Mutating a nanobody against a Brevundimonas DUF86 protein

The target was a DUF86 domain-containing protein from Brevundimonas, or possibly one domain of it: MSRRPVRALLQDIVDYGEEAVATVADLDGDAILAERFREHAVLRTVQIVGEASAQILQVRPQGIEGLALRDAAGLRNILVHGYAKARMDRVVIIVRRDVVALVNAAKAALATGEDYE

The starting binder was a nanobody of 121 residues: EVQLVESGGGLVQPGGSLTLSCAASGFTFSKYNMAWYRQAPGKKRELVAGIFPNGVAFYADSVKGRFTISRDNAKNSVYLQMNSLRAEDTAVYYCAAIDLTKTPKDDYAYWGQGTLVTVSS

A model of the two together, with the target as the first chain:
């Protein structure tokens, strides 16, 4: 099994982060919980963003300037179980604020052409 | 015209296996999220499994470890491999193509007509 390049992990953050944003749309937590596909999709995309962030930190413990990778890595542990509105409302805030910021920073990092290895 | 045609349903014994297929046409299949839902008599339609365009999948808790969703973008097809079948899996299974950029207020999904799976015991 070959190690994934950091640029591929950055691209995952962009792709899945943008999917998370689209999945949340203008909905609140109750509306997302009412549609099971959307609920699963937002949680899965956020988990993937978190895993990609954690894998970058394994290669680069110092991270990448402008990317809040350590906070994002914590998103690996978002549970797919549970239906609590308060928890999904927090996920919506994370997506609209933190995931959006991470996606923009990852795009900027990709634009430099650096391989970050 | 969008069409989703399910096939592969039938009668199967508990513990058995079945593969459902869904052939899609009339849209850019490779760009759509695809899903399997099911509806048992007297129950609401429920999500079984979903799959992103790039092949990353997710599952309802009731089927994790037993069912596998997959897609073949070259064949415009989505599949559901069902193993270790139980009586409670008896339902009409529906293929769906879902555009998550739309909300429930919009026409965000296309549905097939369904294929019946009966697990007899």
């Amino acid at each position: 099994m070959s190690r994934r390049p950091v640029r591929a992990l950055l691209q995952d953050i962009v792709d899945y982060g943008e999917e998370a944003v689209a999945t949340v749309a203008d909905l609140d937590g109750d509306a997302i919980l009412a549609e099971r596909f959307r609920e699963h999709a937002v949680l899965r995309t956020v988990q993937i963003v978190g895993e990609a962030s954690a894998q970058i930190l394994q290669v680069r413990p110092q991270g990448i300037e402008g990317l809040a990778l350590r906070d994002a890595a914590g998103l690996r542990n978002i549970l797919v179980h549970g239906y609590a509105k308060a928890r999904m409302d927090r996920v919506v805030i994370i997506v609209r604020r933190d995931v959006v910021a991470l996606v923009n920073a990852a795009k900027a990092a990709l634009a430099t052409g650096e391989d970050y290895e | 015209e969008v069409q989703l045609v399910e096939s592969g349903g039938g009668l199967v014994q508990p513990g058995g296996s079945l593969t459902l297929s869904c052939a899609a046409s009339g849209f850019t299949f490779s760009k759509y999220n695809m899903a399997w839902y099911r509806q048992a008599p007297g129950k609401k339609r429920e999500l079984v499994a979903g799959i992103f365009p790039n092949g990353v999948a997710f599952y309802a808790d009731s089927v994790k470890g037993r069912f596998t969703i997959s897609r073949d973008n070259a064949k415009n097809s989505v599949y559901l491999q069902m193993n270790s079948l139980r009586a409670e899996d008896t339902a009409v299974y529906y293929c769906a193509a879902i555009d998550l950029t739309k909300t429930p207020k919009d026409d965000y999904a296309y549905w097939g007509q369904g294929t019946l799976v009966t697990v007899s015991s």

The site was mostly helical, taking in target Y16, E19 and T23 and the stretch from R36 to I48, with loop residues such as L27 and E35. Target F37 lay against binder N33 and A35 in CDR1, L47 in the framework, F58 in CDR2, and I98 and L100 in CDR3. Numbering runs sequentially along each chain and follows no antibody scheme.

Each mutant was made from the best binder so far, the working design. All structures and outcomes were computed, and none was confirmed by experiment.

Grafting N33I + K102Y onto the working design loosened its predicted grip. N33 had rested on target F37, and K102 in CDR3 had made a backbone hydrogen bond to target R38. The mutant could not be placed reliably, so neither change could be blamed individually.

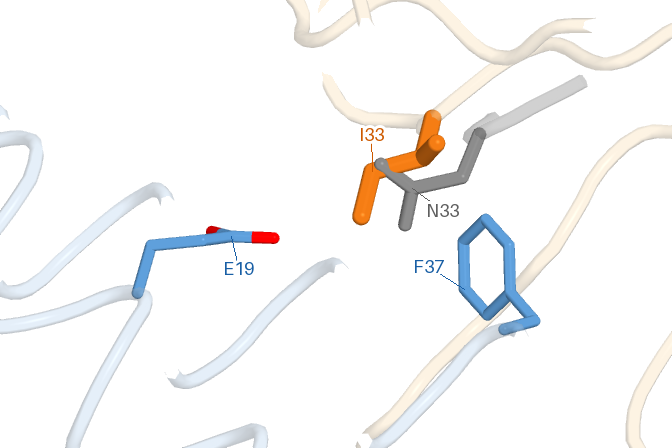
Binder N33I is shown with target E19 and F37, the old side chain in gray, the new in orange and target residues in blue. Throughout, dashed lines are the polar contacts of just the one model drawn; the text counts only contacts that most of the models share.

Relative to the working design, F52M + A109Q made the predicted interaction stronger, and both mutations were kept. In CDR2, the flexible methionine retained target T45 and traded A41 for E19. Position 109 in CDR3 made no stable contact before or after, while binder L47 and F58 lost target H40 and A41, respectively. These contacts did not clearly explain the gain.

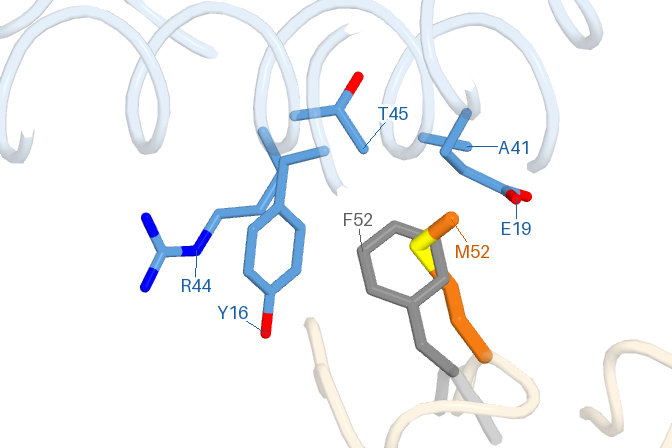
Binder F52M is shown with target Y16, E19, A41, R44 and T45.

Introducing I98V + Y108T gave tighter predicted binding, and this became the working design. Both CDR3 side chains shrank without losing their partners: valine still lay against target F37, and threonine, like tyrosine, touched and hydrogen-bonded to target E35. Binder F58 also regained target A41, perhaps because less bulk let the surfaces settle together.

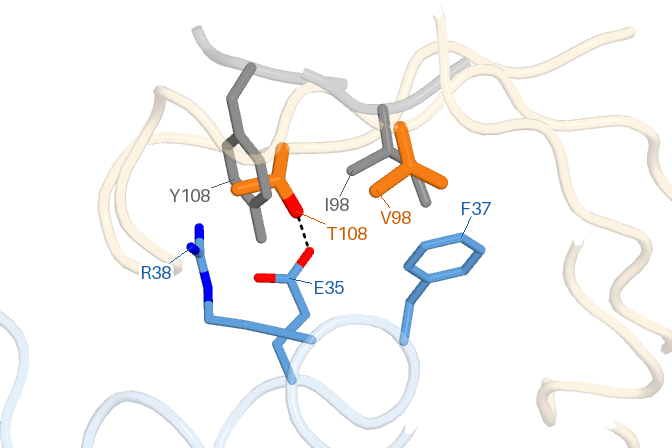
Binder I98V + Y108T is shown with target E35, F37 and R38.

Adding V56F + T108R greatly loosened the modelled grip, leaving no trustworthy arrangement. V56 in CDR2 had sat against target Y16 and I48, where a ring may have been too large. Arginine might seem suited to acidic target E35, but it is far longer than the threonine that had bonded there.

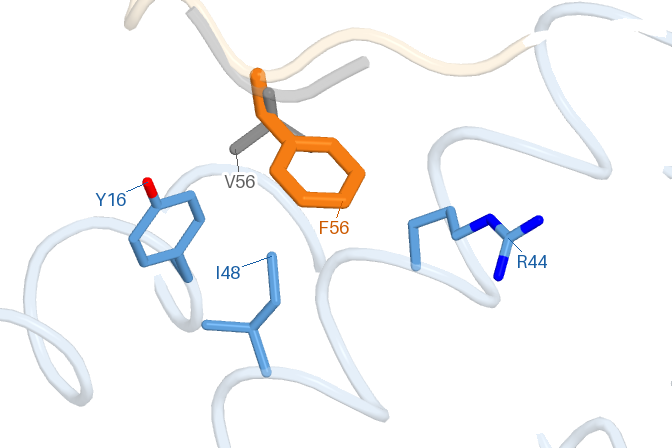
Binder V56F is shown with target Y16, R44 and I48.

Compared with the working design, V56W + L100Q made the predicted interaction much weaker, with no dependable structure. L100 had nestled against target F37 and R38, making a backbone hydrogen bond to R38. Polar glutamine may have suited that spot poorly, and tryptophan may have crowded target Y16.

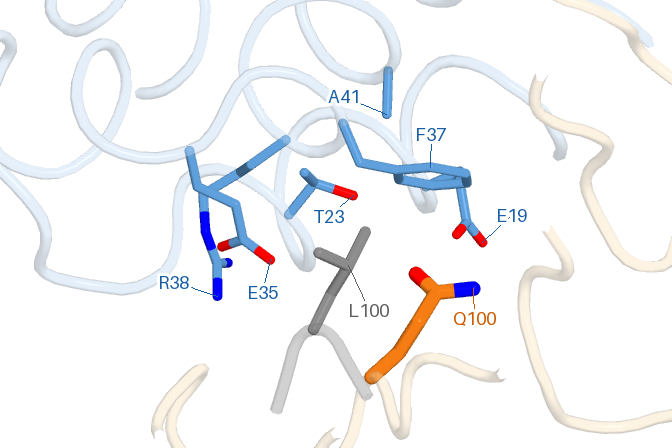
Binder L100Q, laid onto the earlier design's pose, is shown with target E19, T23, E35, F37, R38 and A41.

With V56A + K102R, predicted binding held about steady, and the working design was retained. Alanine kept target Y16 but lost I48, position 102 lost its bond to target R38, and binder P104 left target E35. A new backbone hydrogen bond from binder A57 to target R44 may have offset those losses.

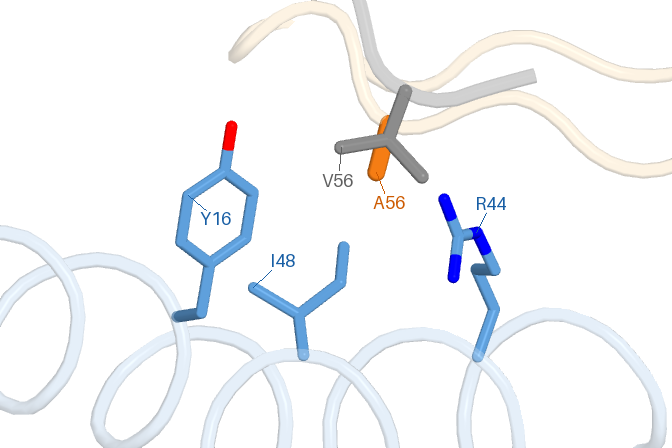
Binder V56A is shown with target Y16, R44 and I48.

Grafting on G50I + L100N sharply loosened the predicted grip and left the binder's placement uncertain. G50 in CDR2 had only grazed target F37, yet there may have been no room for isoleucine. Asparagine, although close to leucine in shape, put a polar amide where a hydrophobic group had met the same ring.

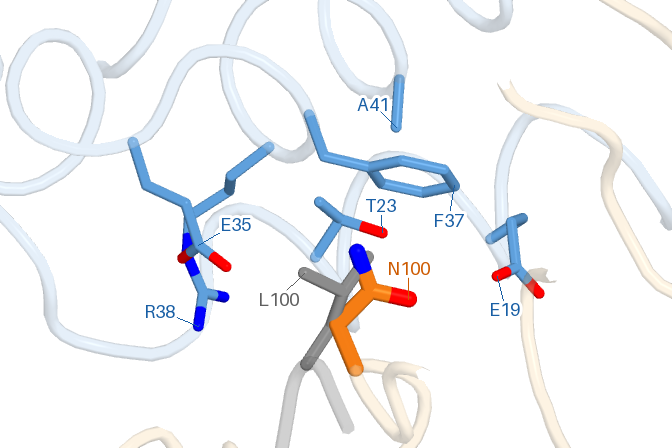
Binder L100N, laid onto the earlier design's pose, is shown with target E19, T23, E35, F37, R38 and A41.

Relative to the working design, A35Y + P104E made the computed interaction far weaker, and no reliable complex emerged. Tyrosine may have overfilled the space alanine had occupied beside target F37. In CDR3, P104 had leaned on target E35, which a glutamate could repel.

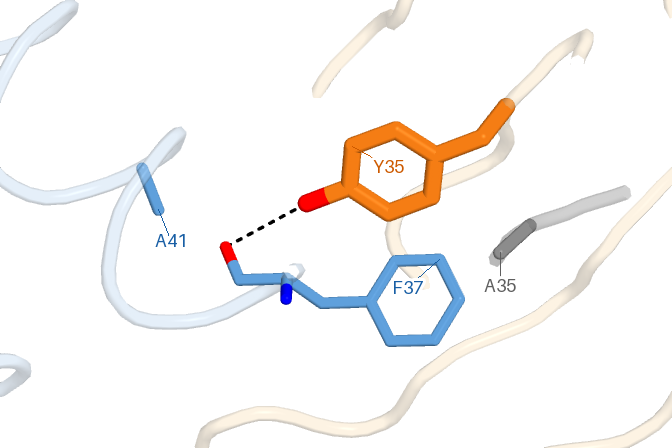
Binder A35Y is shown with target F37 and A41.

Introducing M52V + V98L gave much looser predicted binding, with the new contacts unresolved. Valine may have been too short to reach target E19 and T45 as methionine had. Leucine at 98 remained hydrophobic, but its size and branching may have fitted target F37 poorly.

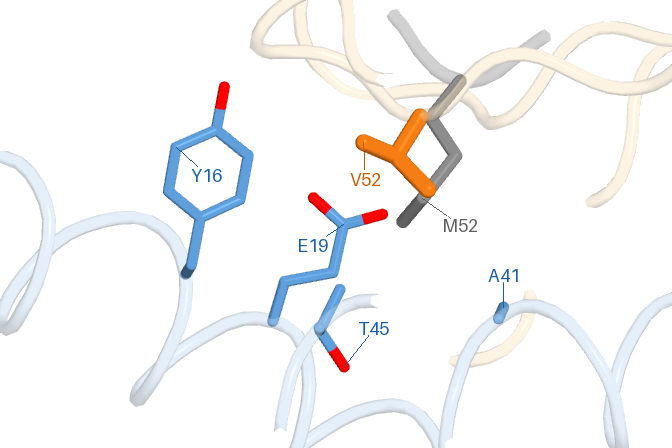
Binder M52V is shown with target Y16, E19, A41 and T45.

Adding T103S + T108Y loosened the modelled grip. In CDR3, serine lacked threonine's methyl group and lost contact with target L27. The restored tyrosine touched target E35 without hydrogen-bonding to it. Either loss could have accounted for the decline.

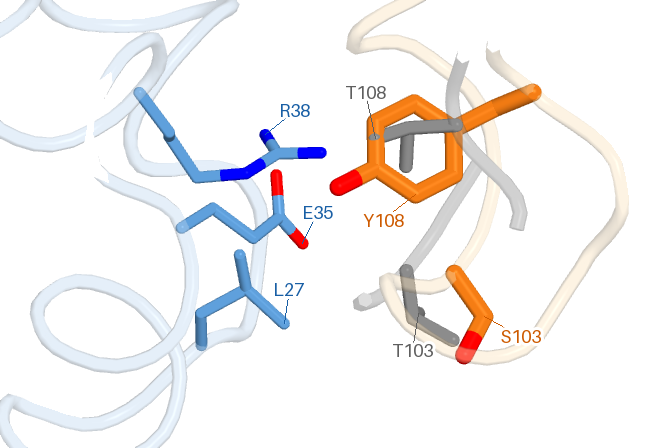
Binder T103S + T108Y is shown with target L27, E35 and R38.

Against the working design, V98L + L100H made the predicted interaction much weaker. Both original residues had pressed on target F37, so a longer side chain beside a polar ring may have disrupted their shared fit. No credible structure was available to check this.

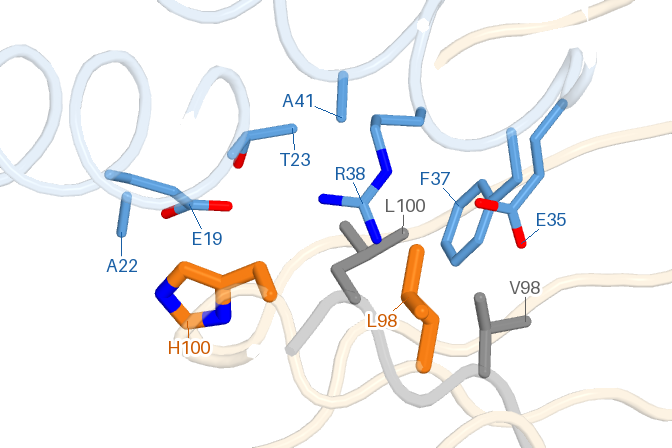
Binder V98L + L100H is shown with target E19, A22, T23, E35, F37, R38 and A41.

When V56G + T108L was introduced, predicted binding stayed about level, and the pair was not kept. Glycine gave up side-chain packing for a backbone hydrogen bond to target Y16, and binder N54 gained one too. Binder M52 exchanged target E19 for Y16 and R44. Leucine, lacking a hydroxyl, lost target E35, so a CDR2 gain may have cancelled a CDR3 loss.

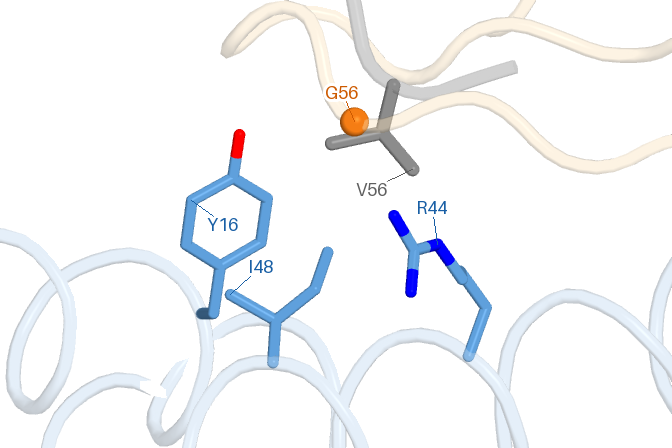
Binder V56G is shown with target Y16, R44 and I48.

Grafting on L100V + P104Y greatly loosened the predicted grip, and the binding geometry became unclear. Valine kept leucine's hydrophobicity but had less reach toward target F37 and R38. Replacing the proline beside target E35 added bulk and may also have relaxed the loop's shape.

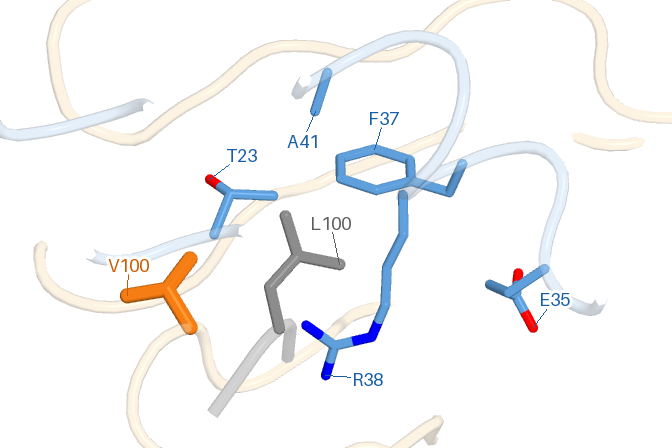
Binder L100V is shown with target T23, E35, F37, R38 and A41.

Relative to the working design, I51V + M52F made the modelled interaction weaker. Phenylalanine kept target E19 and T45 and added A41, while binder F58 gained target R44. However, position 51 lost its faint touch on target F37, and binder V56 and P104 lost target I48 and E35, respectively. Those losses may have outweighed the added packing.

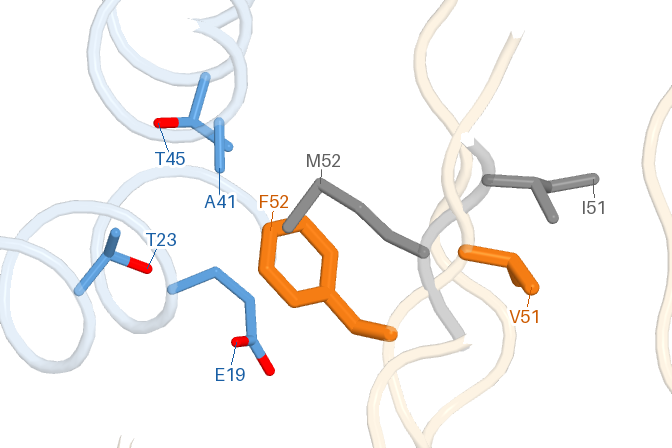
Binder I51V + M52F is shown with target E19, T23, A41 and T45.

Introducing M52V + A57Y gave far looser predicted binding and no well-defined complex. Valine again shortened the side chain that had reached target E19 and T45. A57 in CDR2 had only brushed target R44, and a tyrosine there may have been hard to accommodate.

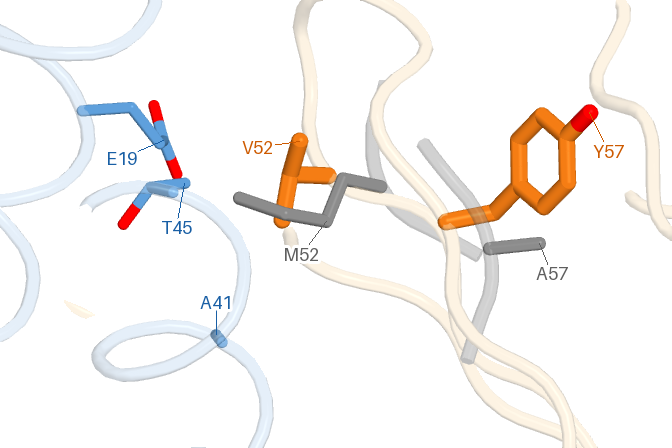
Binder M52V + A57Y is shown with target E19, A41 and T45.

Adding Y59I + K102Q severely loosened the computed grip. Y59 in CDR2 had scarcely reached target H40, and K102 had bonded to target R38 through the backbone, which glutamine could also do. With the mutant's placement uncertain, these modest contacts did not explain so large a drop.

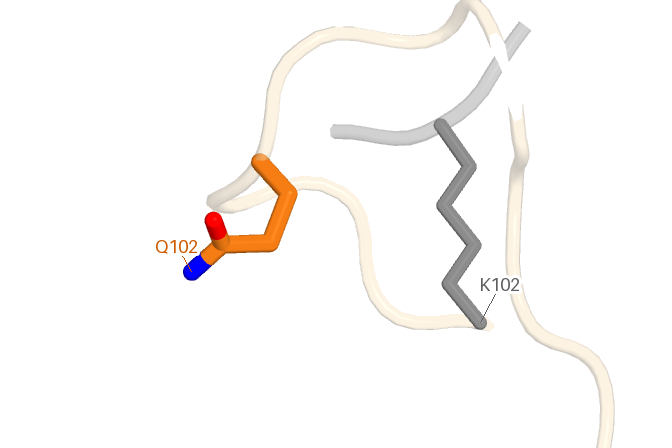
Binder K102Q is shown laid onto the earlier design's pose, with no target residue close enough to draw.

Compared with the working design, M52F + V56G made the predicted interaction stronger, and both were kept. The ring spread across target Y16, E19, A41, R44 and T45, while glycine made a backbone hydrogen bond to Y16. Binder N33 gained a hydrogen bond to target E19, and target R44 gained a backbone bond with binder A57 and packing with F58, although binder P104 left target E35. Neither mutation had improved the design with its earlier partner, so removing valine may have let the ring and neighbouring backbone settle closer.

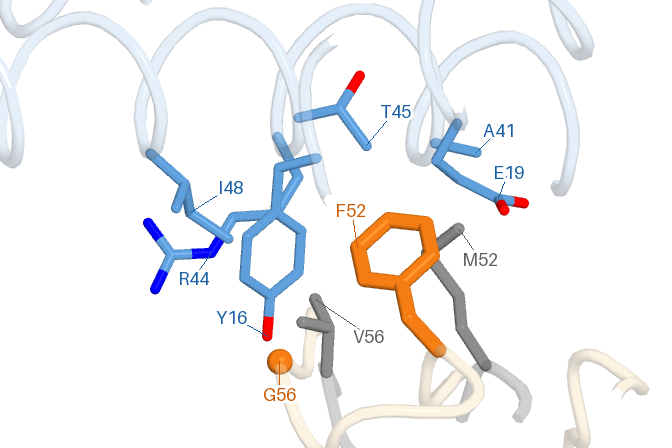
Binder M52F + V56G is shown with target Y16, E19, A41, R44, T45 and I48.

That mutant was the best overall, carrying V56G + I98V + Y108T + A109Q, with position 52 back at phenylalanine. Its predicted binding was far better than at the start, and its modelled interface was moderately confident.

The final sequence was: EVQLVESGGGLVQPGGSLTLSCAASGFTFSKYNMAWYRQAPGKKRELVAGIFPNGGAFYADSVKGRFTISRDNAKNSVYLQMNSLRAEDTAVYYCAAVDLTKTPKDDTQYWGQGTLVTVSS

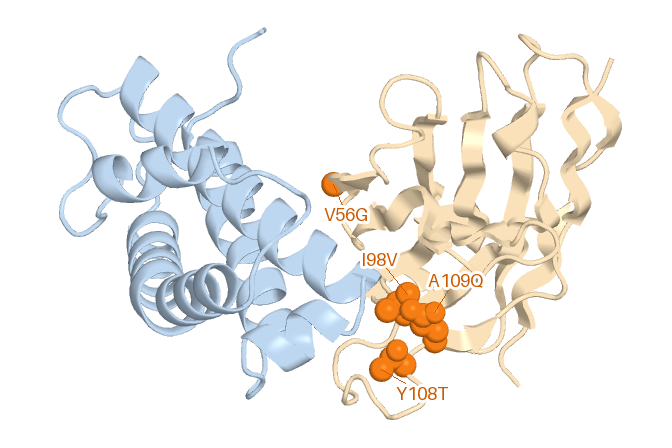
The whole final complex is shown with the target in pale blue, the binder in pale orange and side chains that differ from the start as orange spheres.

The predictions favored a snug, mostly hydrophobic surround for target F37, built from binder N33, A35, L47, F58, V98 and L100, with backbone bonds from positions 100 and 102 to target R38. In CDR2, they favored phenylalanine at 52 together with glycine at 56, allowing broad packing and backbone bonds to target Y16 and R44. Methionine also served at 52 when 56 was valine. At 108, they favored threonine, a small hydrogen-bonding partner for target E35.

Because mutations came in pairs, the lessons on what to avoid remained inferences. The predictions disfavored every mutant that replaced binder L100, put leucine at 98 or valine at 52, or placed a bulky side chain at 35, 50, 56 or 57.